Mutating a minibinder against an iron-molybdenum cofactor biosynthesis protein

The target comes from a Phycisphaerales protein containing a dinitrogenase iron-molybdenum cofactor biosynthesis domain: MLLRIAIPTVDGQFSPHFGKCDGLYICEFNPQTRVVVNPRIVTRPAHTKLHDLGHMLLELSVDMVLGGGMNPNTVANLESVGIDCCLGMSGKTPLDVLHNYDHNPDQERSNICPGVQNPNYQCKYDC

The 64-residue minibinder starts as: SPEYDAGTEAGRINFFASSIELASSPGILERLLRRLPPEEIRAKLSPRVRARFEELLARQRAAQ

Predicted complex (target, then binder):
Amino acid sequence: MLLRIAIPTVDGQFSPHFGKCDGLYICEFNPQTRVVVNPRIVTRPAHTKLHDLGHMLLELSVDMVLGGGMNPNTVANLESVGIDCCLGMSGKTPLDVLHNYDHNPDQERSNICPGVQNPNYQCKYDC
Amino acid sequence: SPEYDAGTEAGRINFFASSIELASSPGILERLLRRLPPEEIRAKLSPRVRARFEELLARQRAAQ
């Protein structure tokens, strides 16, 4: 069974901040065979707001986002429409991030957005 | 930017409602229905958006 994975990018590299991405690495991944199918980057249109980026994921039929930090409100929105968010990921390239996820898919990870650890913190960037 | 404020219940309902309006494509509606039964979807929607949702469901059934 294939999962459609989205990984936020800036200039083709993994972006630890979901809201700051300029593109999304998209692929279909088989967790049993570990085969990656149809890898591609979809460019984020200029001036796309966080809500519209979430709708873009839905239009792309994304099952799961592998990210570093994401605004907790954005996490709640994506999960409300059935898009899973696996956060606290790291890696240089999107493929590195996917490989790190697949190596330990049940690993406990935490959202690295500063607003998660400090409720008085205002995120200066759209995480 | 906190446009479409997702930190409140109203913001979550607004995002979910706009997702239903976007779901005019068959693939999006099918994915939403795989994850949530129609009665749970109806419960989250205002009367206006619920009417849109029912229209989309009727179109999907007619196309089968």

The target site includes two helical stretches, one bearing His51, His55, Leu58 and Glu59, the other Asn73, Asn77, Ser80 and Val81. Ser61, Val62, Asp63 and Gly82 lie in adjoining loops, and Asp84 in a strand. All structures and changes in binding described here are predictions, not measurements. The starting design, our first parent sequence, cannot be placed reliably on the target.

1. What happens with Phe15Tyr and Leu22Lys in helix 1 and Ser25Asn in the following loop? The trio ranks higher and becomes the parent sequence. A defined pose emerges: Tyr15 rests against target Asn77 and Val81, Lys22 meets target His55 and forms a salt bridge with Asp52, and Asn25 grazes target Glu59. No single mutation can claim the credit.

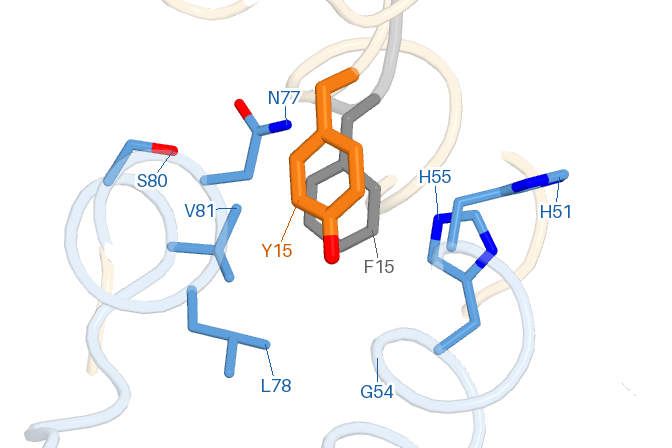
Phe15Tyr, old side chain gray and new orange, with target residues including Asn77 and Val81 in blue. Only one of the repeated predictions is pictured each time, with dashes for its possible hydrogen bonds; the description keeps to bonds found in a majority of the models.

2. How do Ser24Pro in the loop and Leu32Val in helix 2 fare? They score below the parent sequence. Residue 32 still touches target Val81, but Ser24's hydrogen bonds to target Glu59 disappear, as does Lys22's salt bridge. Proline has neither a hydroxyl nor a backbone NH, which may contribute.

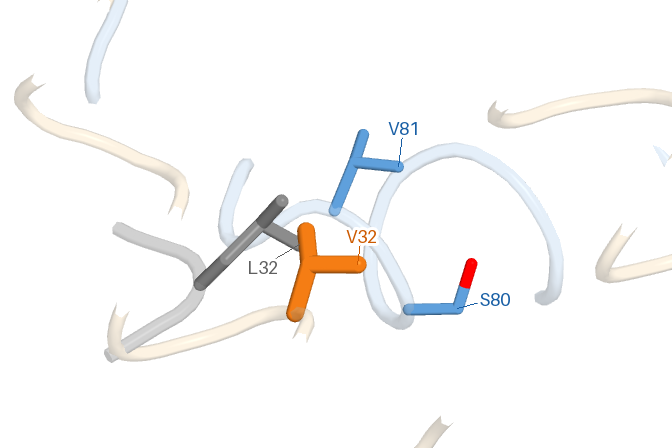
Leu32Val beside target Ser80 and Val81.

3. What about Glu30Asp and Arg31His in helix 2? The pair is favored by the calculation and kept. Position 30 makes no lasting contact either way. His31 gives up arginine's salt bridge to target Asp63, retains a hydrogen bond to the Val62 backbone and adds packing against Leu58. A compact ring may suit this partly nonpolar patch.

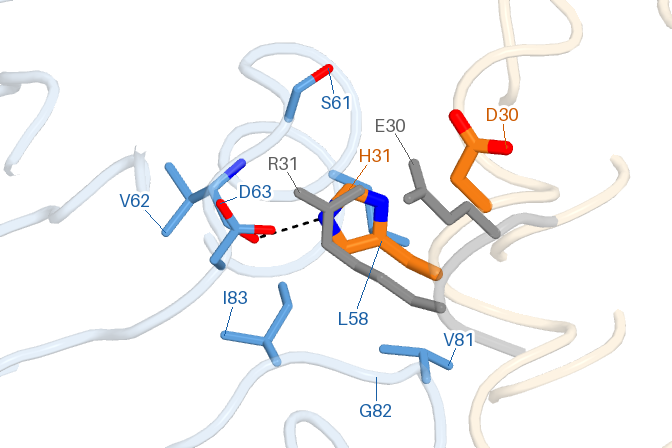
Arg31His and Glu30Asp, with target Leu58, Val62 and Asp63.

4. Where do Phe16Met, Ser18Arg and His31Thr, spanning both helices, leave the design? It ranks far lower, with no reliable pose. Previously Phe16 touched target Val81, Ser18 hydrogen-bonded to target His55, and His31 lay against target Leu58. Disturbing any of these could be responsible.

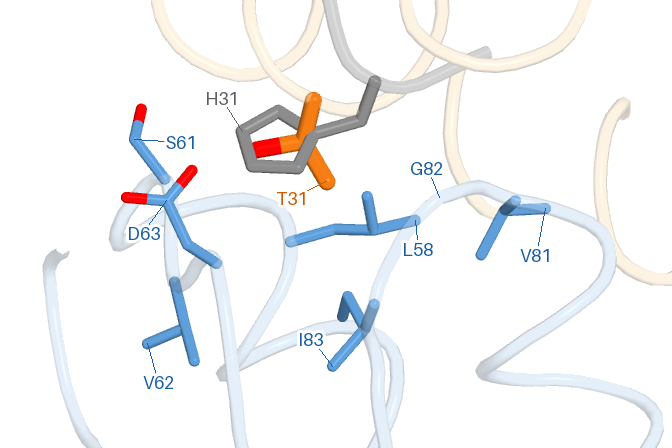
His31Thr near target Leu58, Ser61 and Val62.

5. And His31Lys alone? This mutation is predicted to be deleterious. Lysine forms a salt bridge with target Asp63 but loses the ring's contacts with Leu58, Ser61 and Val62. Binder Arg34 meanwhile loses its own bridge to that aspartate, so packing is apparently sacrificed for no net gain in charge pairing.

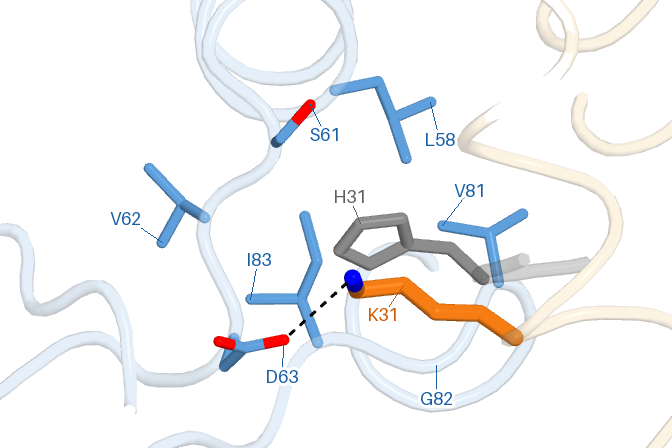
His31Lys near target Leu58, Asp63 and Gly82.

6. What does Tyr15Asn do in helix 1? It scores far below the parent sequence, and the pose becomes uncertain. Tyrosine lay against target His51, Asn77 and Val81, a surface that small, polar asparagine probably cannot span.

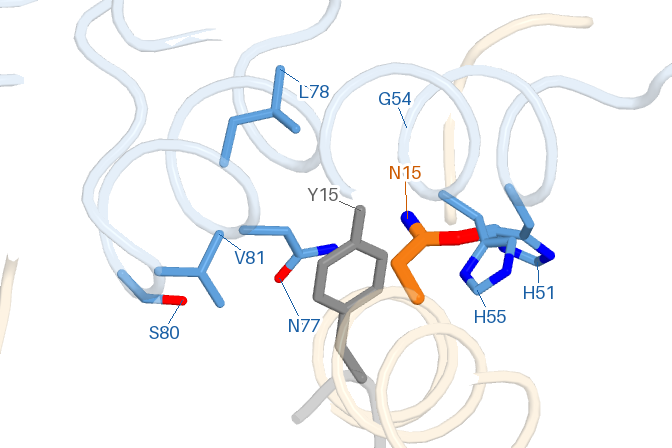
Tyr15Asn with target His51, Asn77 and Val81.

7. How does helix 1 respond to Ser18Glu and Ser19Lys? The calculation strongly disfavors them and finds no dependable pose. Ser18 hydrogen-bonded to target His55, while Ser19 brushed target His55, Leu58 and Val81. Long, charged side chains may be hard to bury here.

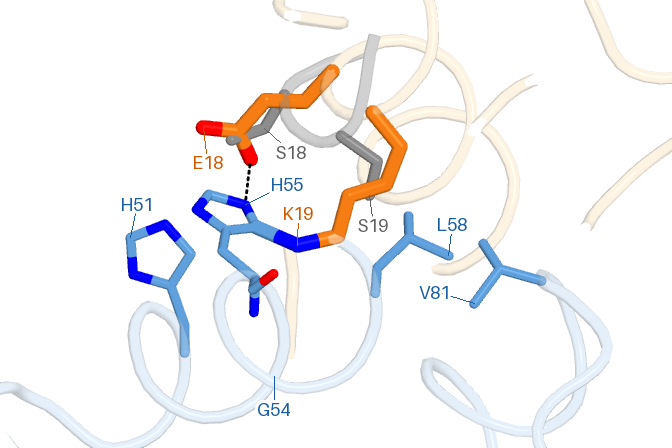
Ser18Glu and Ser19Lys with target His55, Leu58 and Val81.

8. Does Ile28Leu, an exchange of isomers in helix 2, matter? It ranks much lower. Both side chains touch target Leu58, so the contacts do not explain the drop. Moving the branch away from the beta carbon may spoil the fit.

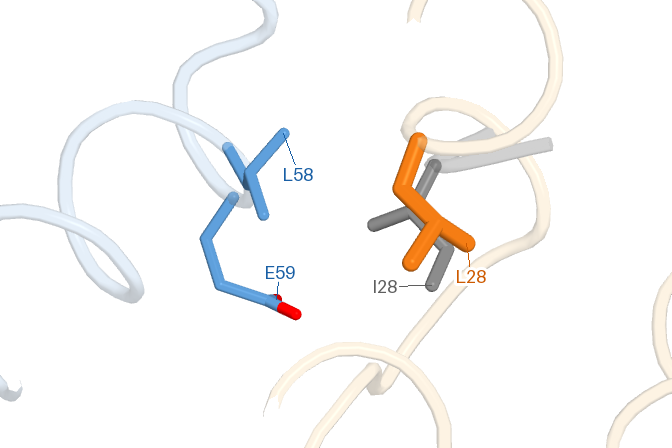
Ile28Leu beside target Leu58 and Glu59.

9. What follows from Arg35Tyr, farther along helix 2? It is predicted to be strongly deleterious. Tyrosine keeps contact with target Gly82 but loses the salt bridge to Asp84, the hydrogen bond to the Glu79 backbone and the packing against Ser80. A new hydrogen bond from binder Ser1 to target His51 apparently cannot compensate.

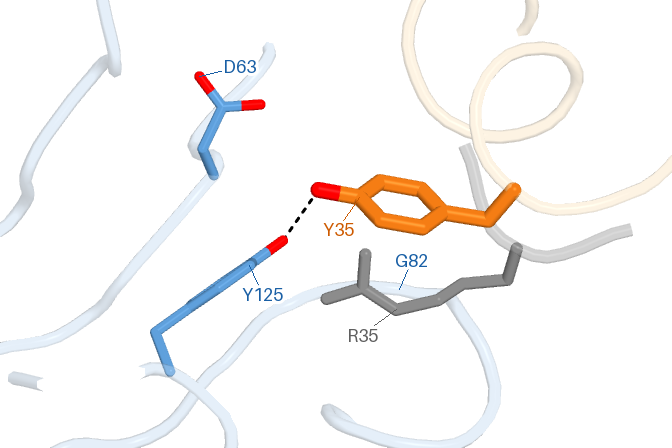
Arg35Tyr with target Asp63, Gly82 and Tyr125, the old binder overlaid on the new pose.

10. Back at position 28, what of Ile28Val? It scores above the parent sequence and is carried forward. The contact remains target Leu58, which leaves the gain unexplained. Valine is beta-branched like isoleucine but smaller, and that shape preference would also fit the leucine result.

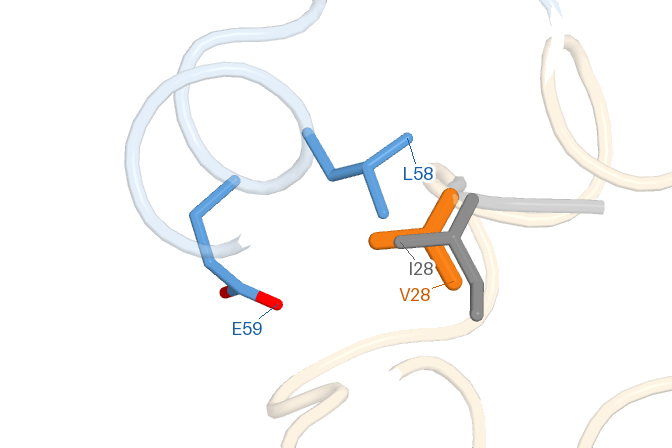
Ile28Val beside target Leu58 and Glu59.

11. What if Tyr15Phe and Ser24Val each remove a hydroxyl? The design ranks far lower. Phe15 keeps the ring's contacts and adds target Gly54 and His55, but Val24 loses the hydrogen bonds to target Glu59. Binder Tyr4 and Ala6 also lose backbone hydrogen bonds to target Asn73. Extra packing seems a poor substitute, though either mutation could be responsible.

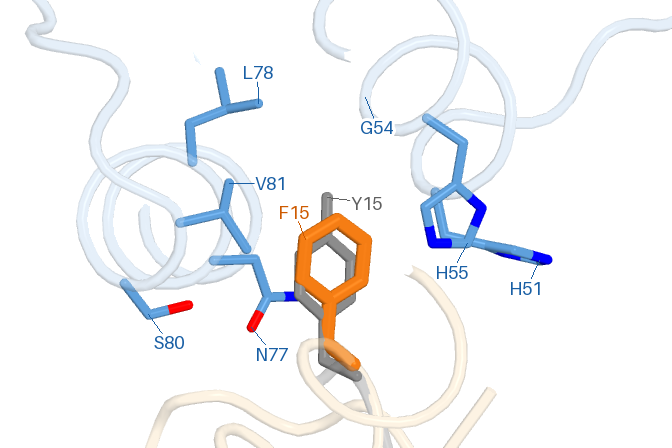
Tyr15Phe with target Gly54, His55, Asn77 and Val81.

12. How do the loop mutations Asp5Asn and Ala23Lys fare with Arg34Val in helix 2? They are heavily disfavored, leaving no trustworthy pose. Asp5 and Ala23 only skimmed the target, whereas Arg34 paired with target Asp63 and hydrogen-bonded to the Gly82 backbone. Losing arginine is a plausible cause, but this trial does not isolate it.

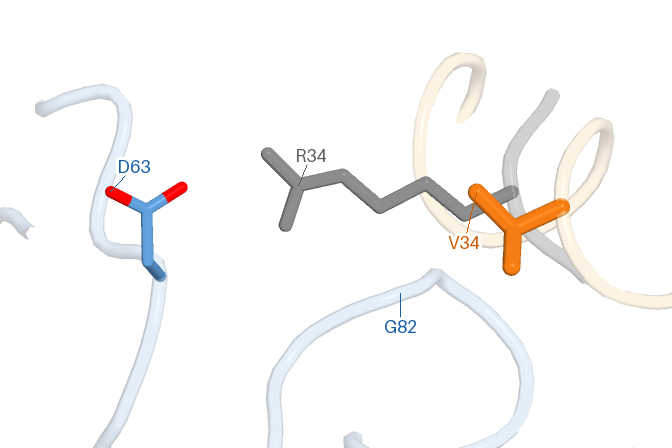
Arg34Val with target Asp63 and Gly82, the variant overlaid on the earlier pose.

13. What comes of Lys22Leu and Arg35Ser, one in each helix? The pair scores far below the parent sequence. Leu22 retains contact with target His55 and adds Glu59. Ser35 keeps a hydrogen bond to the target's Glu79 backbone but loses Ser80 and the Asp84 salt bridge. As in trial 9, arginine's reach and charge appear valuable.

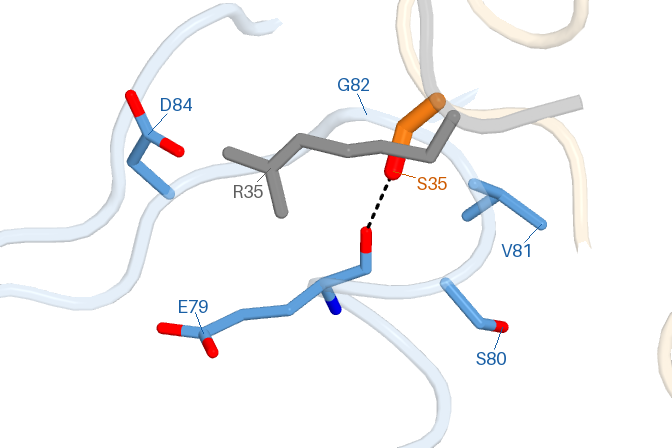
Arg35Ser with target Glu79, Ser80 and Asp84.

14. What is the effect of Leu29Ala in helix 2? It is predicted to be beneficial and joins the parent sequence. Neither residue steadily touches the target. However, binder Asn25 gains hydrogen bonds to target Glu59 and Ser61, while binder His31 loses one to target Asp63. The smaller side chain may let the nearby loop settle differently.

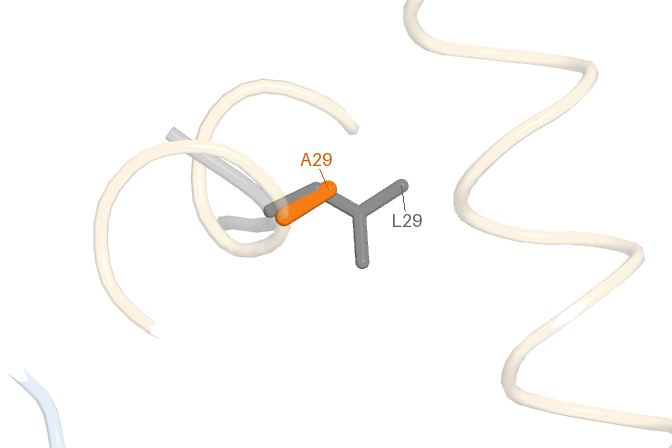
Leu29Ala, with no target residue near enough to draw.

15. And Leu36Gln, in the loop after helix 2? This mutation is predicted to be roughly neutral and is not kept. Neither side chain makes lasting contact with the target, which probably explains why added polarity matters little.

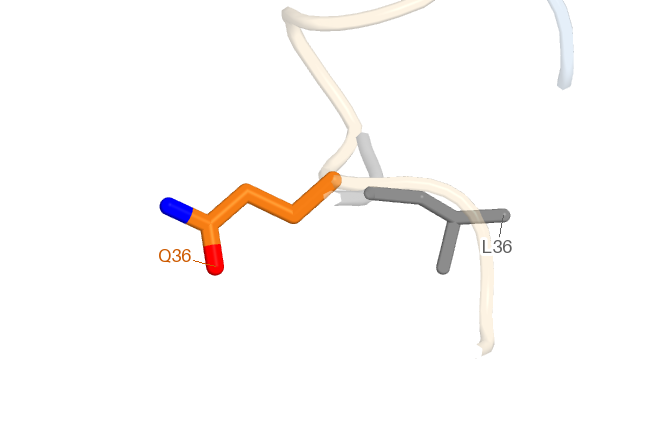
Leu36Gln, with no target residue near enough to draw.

16. What do Tyr15His, Phe16Trp and Ser19Gln do together in helix 1? They rank much lower, and the binder cannot be placed reliably. Tyr15 rested on target Asn77 and Val81, while Phe16 and Ser19 made only glancing contacts. Shrinking one ring while enlarging its neighbors may disrupt this face.

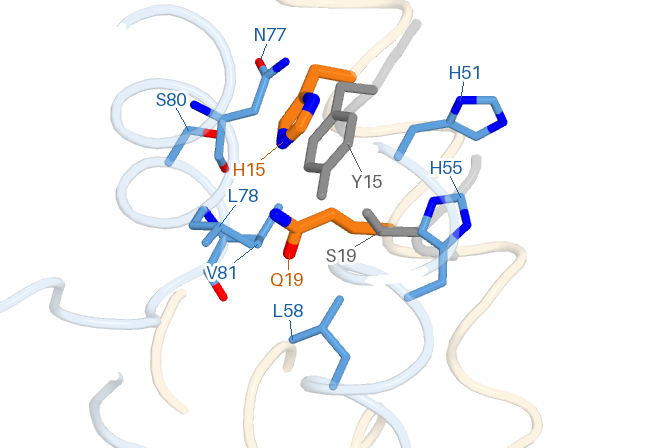
Tyr15His and Ser19Gln with target His55, Asn77 and Val81, the variant overlaid on the earlier pose.

17. What about Ala6Tyr in the N-terminal loop with Ser18Thr in helix 1? The calculation strongly disfavors them. Tyr6 reaches target Pro72 and Gly115, but alanine's backbone hydrogen bond to Asn73 is gone. Thr18 touches target His55 without serine's hydrogen bond. The pose shifts, and binder Tyr4 loses its hold on target His51, Asn73 and Asn77. These losses seem to outweigh the new contacts.

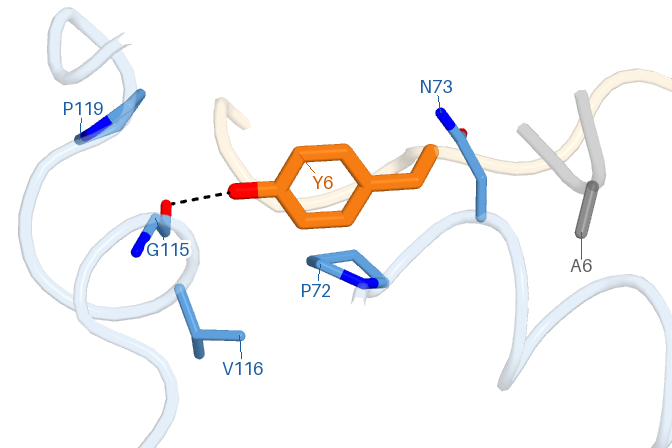
Ala6Tyr with target Pro72, Asn73 and Gly115, the old binder overlaid on the new pose.

The best design carries Phe15Tyr, Leu22Lys, Ser25Asn, Ile28Val, Leu29Ala, Glu30Asp and Arg31His. It ranks far above the start and has a confidently predicted interface: SPEYDAGTEAGRINYFASSIEKASNPGVADHLLRRLPPEEIRAKLSPRVRARFEELLARQRAAQ

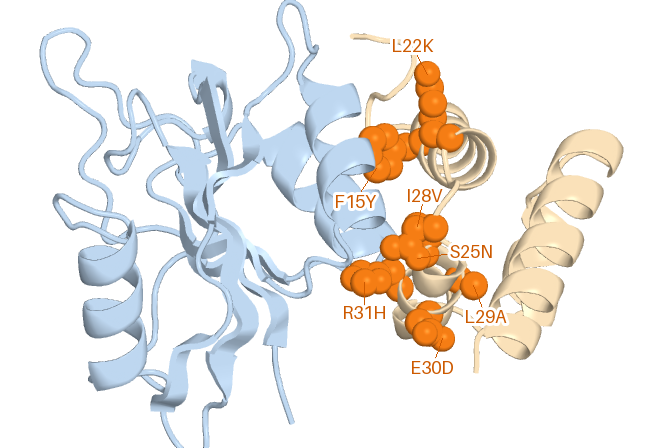
The final complex, target pale blue and binder pale orange, with mutated side chains as orange spheres.

What, then, does this target want? Around its Leu58 and Val81, the predictions favor a binder with tyrosine at 15, small beta-branched valine at 28 and histidine at 31, alongside Leu32. Polar contacts surround that center. Binder Ser18 and Lys22 meet target His55, binder Ser24 and Asn25 hydrogen-bond to target Glu59, and the backbone at binder positions 4 and 6 engages target Asn73. Binder Arg34 and Arg35 supply long, positive side chains for target Asp63 and Asp84. Away from the interface, alanine is favored over leucine at 29.

Single mutations argue against asparagine at 15, leucine at 28, lysine at 31 and tyrosine at 35. With less certainty, because the mutations come in groups, the predictions also favor keeping the small serines at 18, 19 and 24 and the arginine at 34.